Mutating a minibinder against an MJ1316 domain protein

The target is the MJ1316 RNA cyclic group end recognition domain-containing protein from Fervidicoccus fontis.

Target sequence: MNNIYSIVKKALLSKEKKKYVFYALDRKKSTLREIRGNEITDVNEFGFLILLDGSQIPIHRIRKITFKGEVILERKG

Starting binder sequence: SRRIEVRRQLRRAMRQAQEAAEDFPEDLEEEGLTVEQVRSVDPETTPPEELLAVLEPFGRARVRAQSTRPARRWQDFVREARRFLEENQ

Predicted starting complex, target first:
Amino acid sequence: MNNIYSIVKKALLSKEKKKYVFYALDRKKSTLREIRGNEITDVNEFGFLILLDGSQIPIHRIRKITFKGEVILERKG
Amino acid sequence: SRRIEVRRQLRRAMRQAQEAAEDFPEDLEEEGLTVEQVRSVDPETTPPEELLAVLEPFGRARVRAQSTRPARRWQDFVREARRFLEENQ
């Protein structure tokens, strides 16, 4: 969990933020939702991504992160 | 004021609980909650005391399910918010 938090913080400070993609588990569809870096405005100490539309995504749903199309983090479960 | 800010933070915490509740339904049941009960709360109109009545058992369920620092910080915030509101009546 801390590794994902750190990557999100790094992405938010990056001039290449939009090149990050975060893949979050969507339980209803049994698929991964793609969240681009430029859709994220913050990640808080309570473990939630804050999106541009004001919605909040628990970071424990993140299963994969890519940067410029390359997988930089992948986890199961 | 601080009281207004704490109430705003509780509403936000309630929305966070509503987003995460479906991820650990068994742990919620252990605390006397259902996903539907958590999702049925209206954060904008529910008084802080009623929000806390849901958020406290939710926090225990989340810590049981995830056992992570963010989950514990969330639980600590909820407990601190109750203490603040009770002391600043």

Every structure here is predicted, and every verdict on binding is computed from those structures rather than measured.

1. Q: What do P70N and R73K, both in helix 5, do to the starting binder? A: The modelled interface improves, and this design becomes the incumbent, the best so far. The starting binder cannot be placed reliably on the target. Now Asn70 hydrogen-bonds to the backbone of the target's Glu45 and rests against Glu45, Phe46 and Gly47, while Lys73 lies along Glu45 and Phe46 and forms a salt bridge with the glutamate. Asparagine offers hydrogen-bond donors that proline lacks, which may help, but the mutations arrive together and neither can claim the gain.

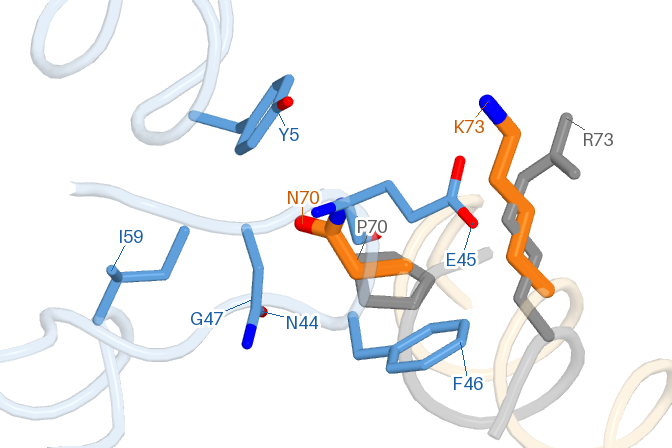
P70N and R73K near the target's Glu45, Phe46 and Gly47, with old side chains gray, new ones orange and target residues blue. Throughout, dashed lines are the polar contacts of just the one model drawn; the text goes by what most predictions agree on, which may be fewer bonds.

2. Q: How does the incumbent take E19K and D23S in helix 1? A: The modelled interface deteriorates sharply. In the incumbent, the backbone of Glu19 hydrogen-bonds to the target's Arg61, and Asp23 forms salt bridges with Arg27 and Arg61 and a hydrogen bond with His60. The mutant has no dependable placement. Removing two acids and adding a lysine probably suits this basic patch poorly.

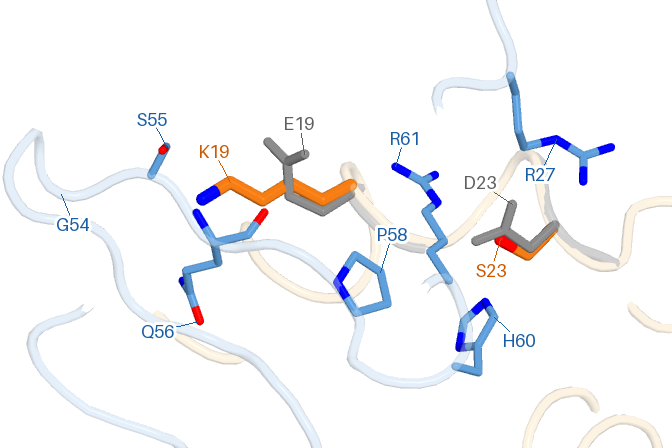
E19K and D23S overlaid on the incumbent's pose, near the target's Arg27, His60 and Arg61.

3. Q: What follows from A13M, earlier in helix 1? A: The modelled interface improves, giving a new incumbent. Ala13 makes no consistent contact, whereas Met13 reaches the target's Phe46. A long, flexible, nonpolar side chain is a plausible partner for that ring. Elsewhere, the binder's Ala20 settles against the target's Pro58, and Lys73 gives up its salt bridge to Glu45.

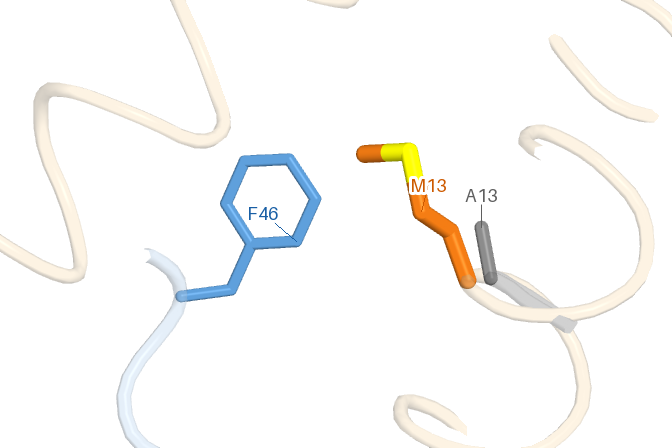
A13M beside the target's Phe46.

4. Q: What happens with D23N, which turns an acid into its amide? A: The modelled interface deteriorates severely, so Asp23 stays. Asparagine is nearly the same size and can still hydrogen-bond, but it cannot replace the salt bridges to the target's Arg27 and Arg61, and the binder's position becomes uncertain. This single mutation points to the negative charge as the feature that matters.

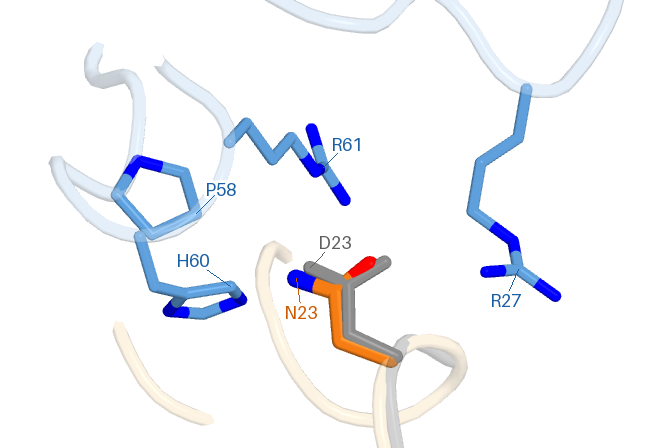
D23N overlaid on the incumbent's pose, near the target's Arg27, His60 and Arg61.

5. Q: How does Q66Y in helix 4 fare? A: It improves the modelled interface and is carried forward. Like the glutamine before it, Tyr66 touches the target's His60 and hydrogen-bonds to it. The aromatic ring may give the histidine a broader, more rigid surface. The binder's Glu19 also gains a salt bridge to the target's Arg61, so some of the benefit could be indirect.

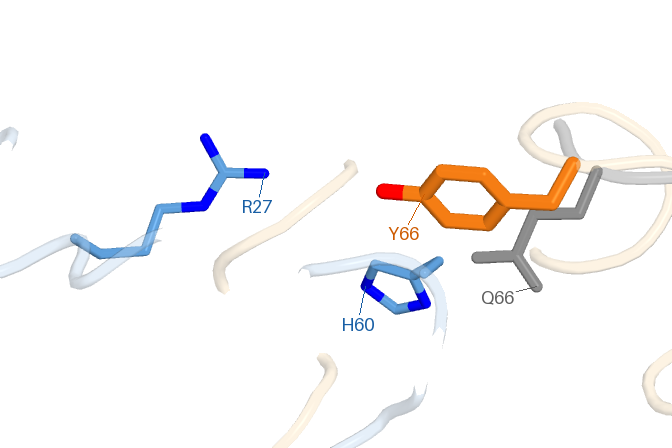
Q66Y with the target's Arg27 and His60.

6. Q: What about R62K in helix 4 together with K73A in helix 5? A: The modelled interface deteriorates greatly, and the incumbent stands. Arg62 hydrogen-bonds to the backbone of the target's Phe46, and Lys73 leans on the same residue. After the mutations, no trustworthy pose emerges. Lysine has less reach than arginine and alanine offers little surface, so either change could loosen the hold on this loop.

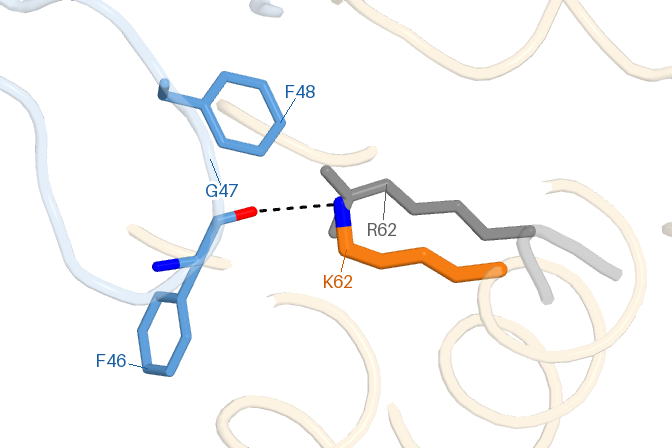
R62K near the target's Phe46, Gly47 and Phe48.

7. Q: Where do E19L in helix 1 and T68D in the loop before helix 5 lead? A: The modelled interface improves, and both join the incumbent. Leu19 loses the glutamate's salt bridge to the target's Arg61, keeps the backbone hydrogen bond to it, and takes up a place against Gln56. The binder's Gln16 no longer nestles against that residue. Asp68 touches the target's Met1, as threonine did. The leucine's new contact is the visible gain, though its share cannot be separated from the aspartate's.

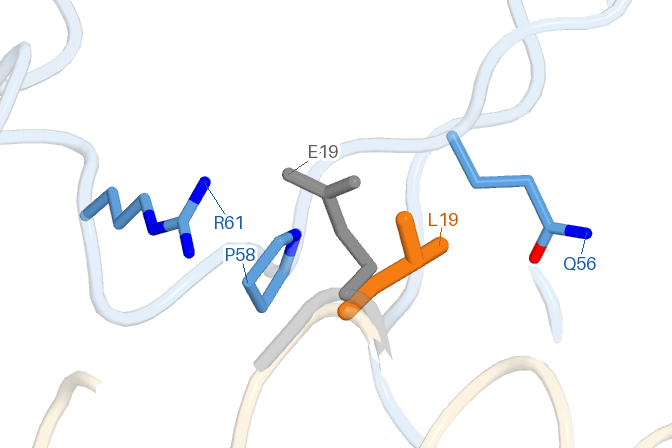
E19L with the target's Gln56, Pro58 and Arg61.

8. Q: What is the effect of Y66S with D68E? A: The modelled interface deteriorates, and neither is kept. Ser66 is apparently too short to maintain the tyrosine's contact and hydrogen bond with the target's His60. Glu68 leaves the target's Met1 and forms a salt bridge with its Arg75, which is not enough to rescue the pair.

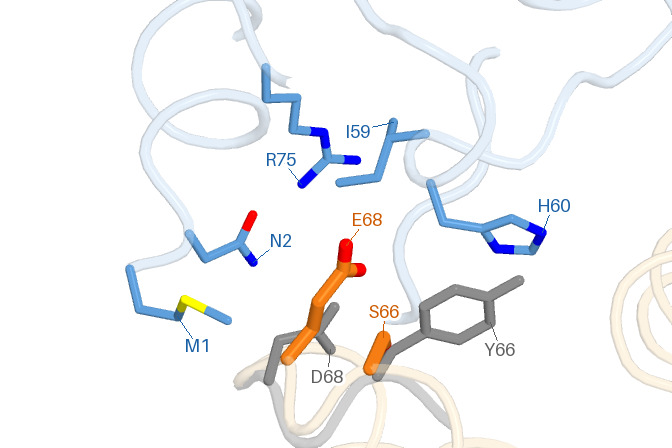
Y66S and D68E near the target's Met1, His60 and Arg75.

9. Q: How does helix 1 respond to Q16D? A: The modelled interface deteriorates steeply. Gln16 rests on the target's Phe48 and hydrogen-bonds to Gln56. The shorter Asp16 still touches Phe48 but bonds to Asn44 instead. The binder also loses the contact of Ala20 with Pro58 and the hydrogen bond from Tyr66 to His60, suggesting that the new pairing shifts the wider fit. Gln16 is retained.

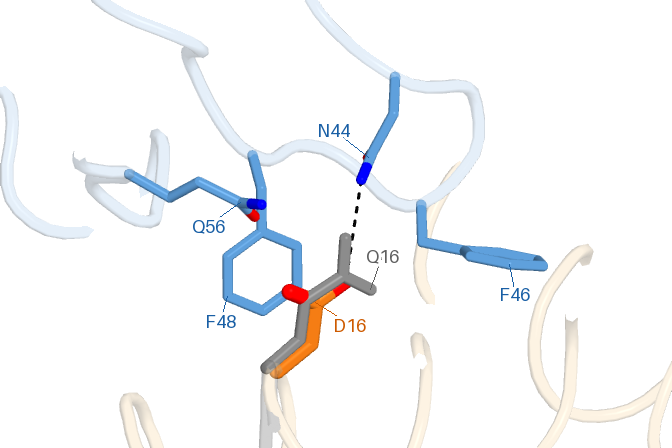
Q16D among the target's Asn44, Phe48 and Gln56.

10. Q: What does K73R, a return to the starting residue, bring? A: The modelled interface is essentially unchanged, and the incumbent keeps Lys73. Arg73 preserves the contact with the target's Phe46 and adds contact and a salt bridge with Glu45, to no clear benefit. Either long basic residue seems to serve. This hints that P70N mattered more in the first design, although the binder has changed since then.

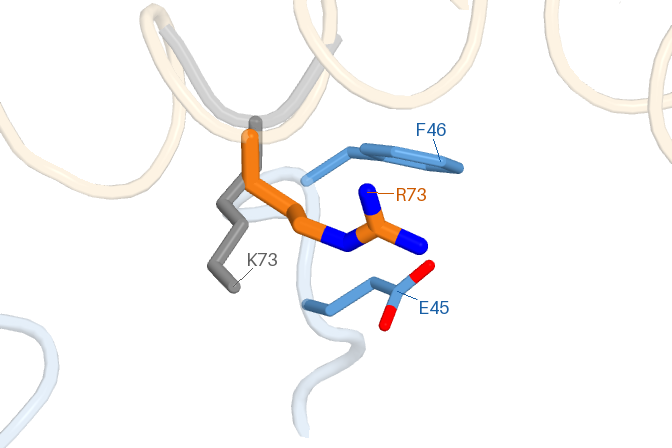
K73R beside the target's Glu45 and Phe46.

11. Q: What comes of R69Y in helix 5? A: A large deterioration of the modelled interface follows, and the mutation is dropped. Arg69 only grazes the target's Asn2, yet with Tyr69 the binder cannot be positioned with confidence. So faint a contact does not explain the result.

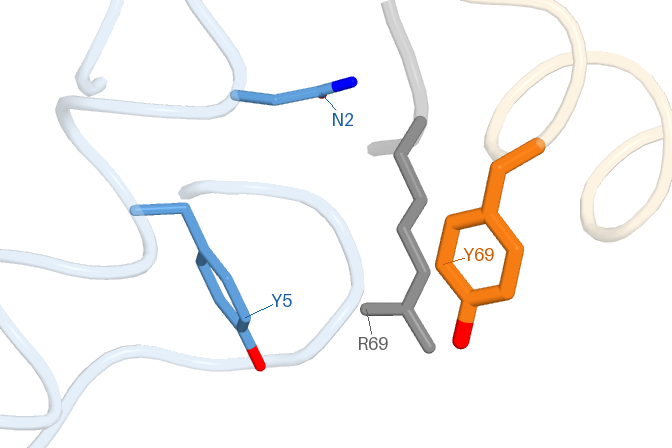
R69Y overlaid on the incumbent's pose, near the target's Asn2 and Tyr5.

12. Q: Suppose L19E and Y66Q restore two starting residues? A: The modelled interface deteriorates markedly. Glu19 retains the backbone hydrogen bond to the target's Arg61 but loses the leucine's contact with Gln56. Gln66 still touches His60, now without a hydrogen bond. The result supports keeping Leu19 and Tyr66 as a pair, without showing which counts for more.

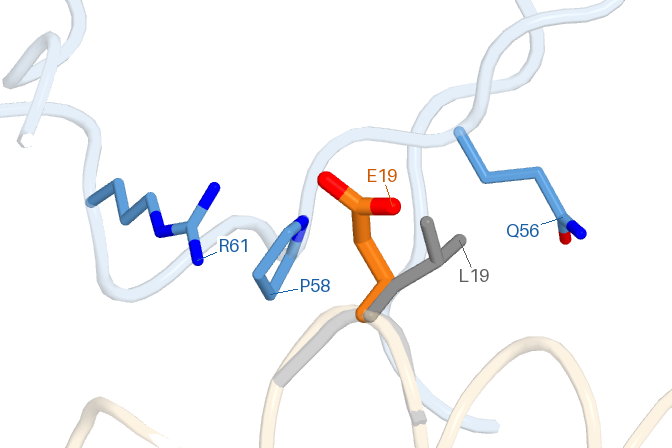
L19E with the target's Gln56, Pro58 and Arg61.

13. Q: How do E22L in helix 1 and F77D in helix 5 turn out? A: The modelled interface deteriorates drastically, leaving the incumbent in place. Glu22 forms a salt bridge with the target's Arg61, and Phe77 lies against its Phe46. The mutant, which finds no reliable pose, has a nonpolar residue where charges paired and a charge where aromatic rings met. Either mismatch could be responsible.

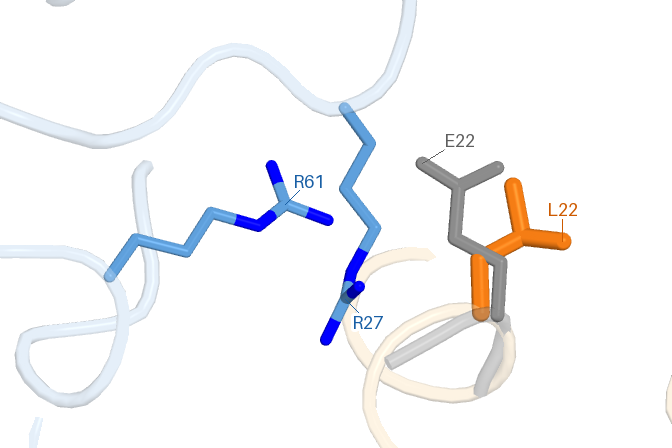
E22L overlaid on the incumbent's pose, near the target's Arg27 and Arg61.

14. Q: And E22D combined with N70K? A: The modelled interface deteriorates substantially, so both are discarded. Asp22 keeps the charge but is one carbon shorter, and it merely brushes the target's Arg27 instead of pairing with Arg61. Lys70 stays against the target's Tyr5, Phe46 and Gly47 but loses Glu45, including the hydrogen bond to its backbone. The binder's Ala20 also parts from Pro58. Side-chain length may matter at both sites.

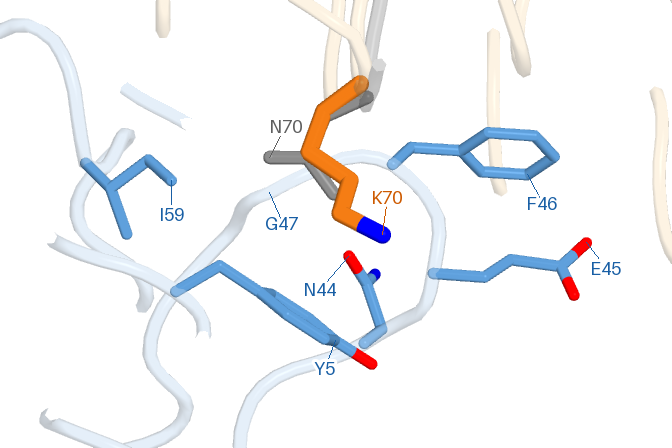
N70K near the target's Tyr5, Glu45, Phe46 and Gly47.

15. Q: What results from A20K in helix 1 with D68N in the loop? A: The modelled interface deteriorates heavily, and the incumbent remains. Ala20 fits against the target's Phe48 and Pro58, while Asp68 touches its Met1. The mutant's placement is unreliable. A long, charged lysine probably crowds the nonpolar spot that alanine occupies, though the loss of charge at position 68 may also contribute.

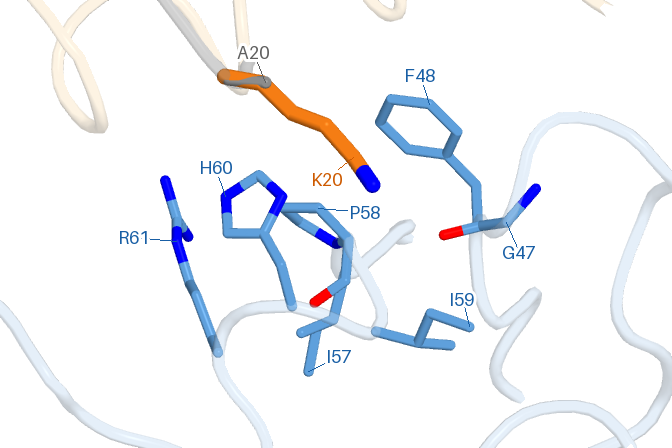
A20K overlaid on the incumbent's pose, near the target's Phe48, Pro58 and His60.

16. Q: What does R62A do alone? A: The modelled interface deteriorates, and Arg62 stays. Ala62 has no lasting contact to replace the hydrogen bond to the backbone of the target's Phe46. The target's His60 also changes partners, losing contact with Asp23 and its hydrogen bonds to Asp23 and Tyr66 while gaining one to Asp68. Arg62 therefore seems to steady the wider interface, though a pose survives without it.

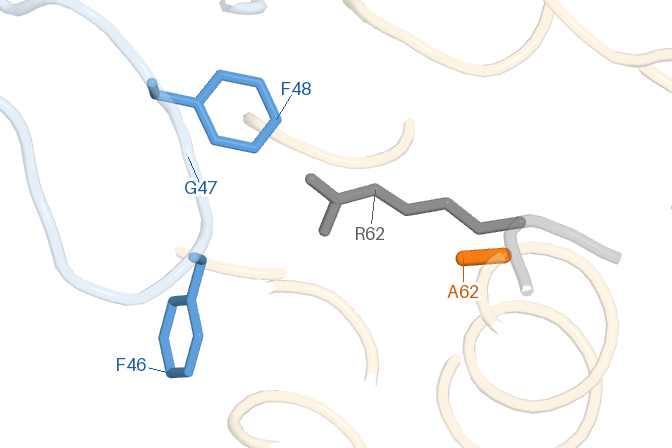
R62A near the target's Phe46, Gly47 and Phe48.

17. Q: How does L19F, a larger nonpolar residue, compare? A: With it the modelled interface deteriorates sharply, so Leu19 is kept. Phe19 touches the target's Gln56 and makes the backbone hydrogen bond to Arg61, just as leucine does. The contacts leave the drop unexplained, though a rigid ring may fit less comfortably here.

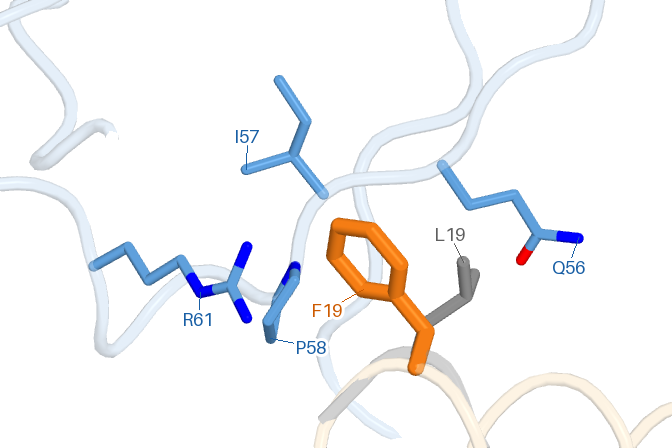
L19F with the target's Gln56, Pro58 and Arg61.

18. Q: What happens when D23T and R62T introduce two threonines? A: The modelled interface deteriorates severely, and no convincing pose remains. Threonine can supply neither the charge that Asp23 presents to the target's Arg27 and Arg61 nor the reach of Arg62 to the Phe46 backbone. Both positions have already proved sensitive on their own, and the incumbent keeps both residues.

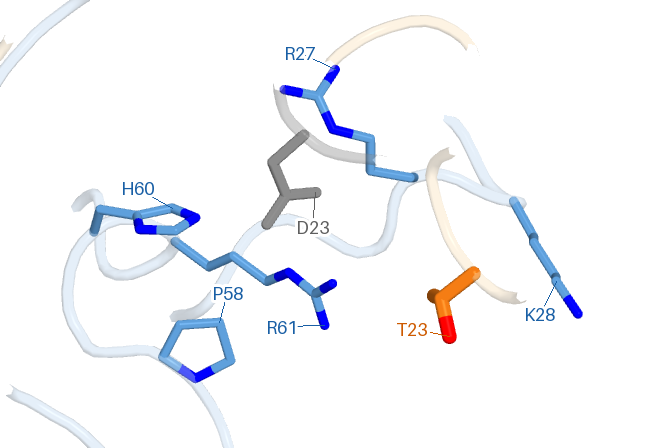
D23T overlaid on the incumbent's pose, near the target's Arg27, His60 and Arg61.

19. Q: What do R62I in helix 4 and W74E in helix 5 produce? A: The modelled interface deteriorates greatly, and neither is adopted. Arg62 bonds to the backbone of the target's Phe46, and Trp74 rests against that residue. The mutant cannot be placed reliably. Since R62A alone does less harm, replacing tryptophan with an acid may add to the damage, as may the branched isoleucine.

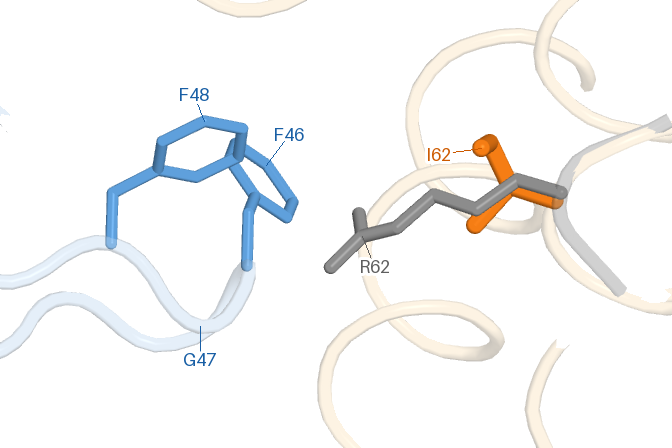
R62I overlaid on the incumbent's pose, near the target's Phe46, Gly47 and Phe48.

The best design overall is the seventh, which carries A13M, E19L, Q66Y, T68D, P70N and R73K. Its modelled interface is confidently predicted and greatly improved over the start.

Final binder sequence: SRRIEVRRQLRRMMRQAQLAAEDFPEDLEEEGLTVEQVRSVDPETTPPEELLAVLEPFGRARVRAYSDRNARKWQDFVREARRFLEENQ

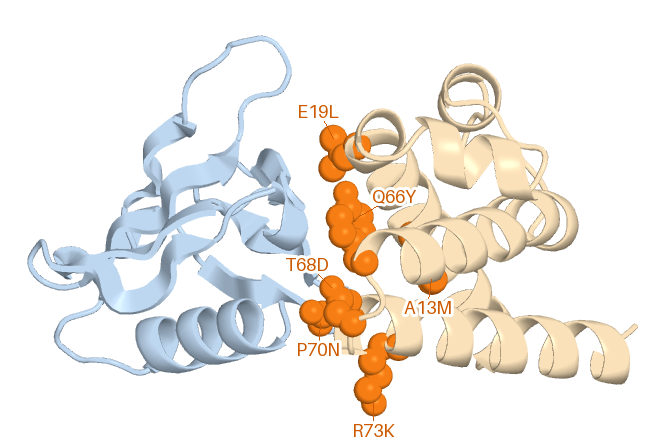
The whole final complex, with the target pale blue, the binder pale orange and side chains that differ from the start as orange spheres.

The predictions favor a binder that surrounds the target's Phe46 with nonpolar surface, supplied here by Met13, Trp74, Phe77 and the long side chain of lysine or arginine at position 73. They also favor hydrogen bonds to the backbone of that loop, from Arg62 to Phe46 and from Asn70 to Glu45.

At the target's basic patch of Arg27, His60 and Arg61, the models prefer acids of suitable length, Asp23 above all and probably Glu22, with Tyr66 lying against the histidine. Between the two patches, they favor a small Ala20 against the target's Phe48 and Pro58, Gln16 hydrogen-bonded to its Gln56, and Leu19 beside that same residue.

The single mutations to avoid, by these predictions, are those that neutralize Asp23, strip Arg62 of its side chain, or put aspartate at 16, phenylalanine at 19 or tyrosine at 69. Paired mutations also warn, less conclusively, against bulk at 20 and acids at 74 or 77. An extra salt bridge is not in itself a predicted gain, and it is a poor reason to give up a side chain that already fits.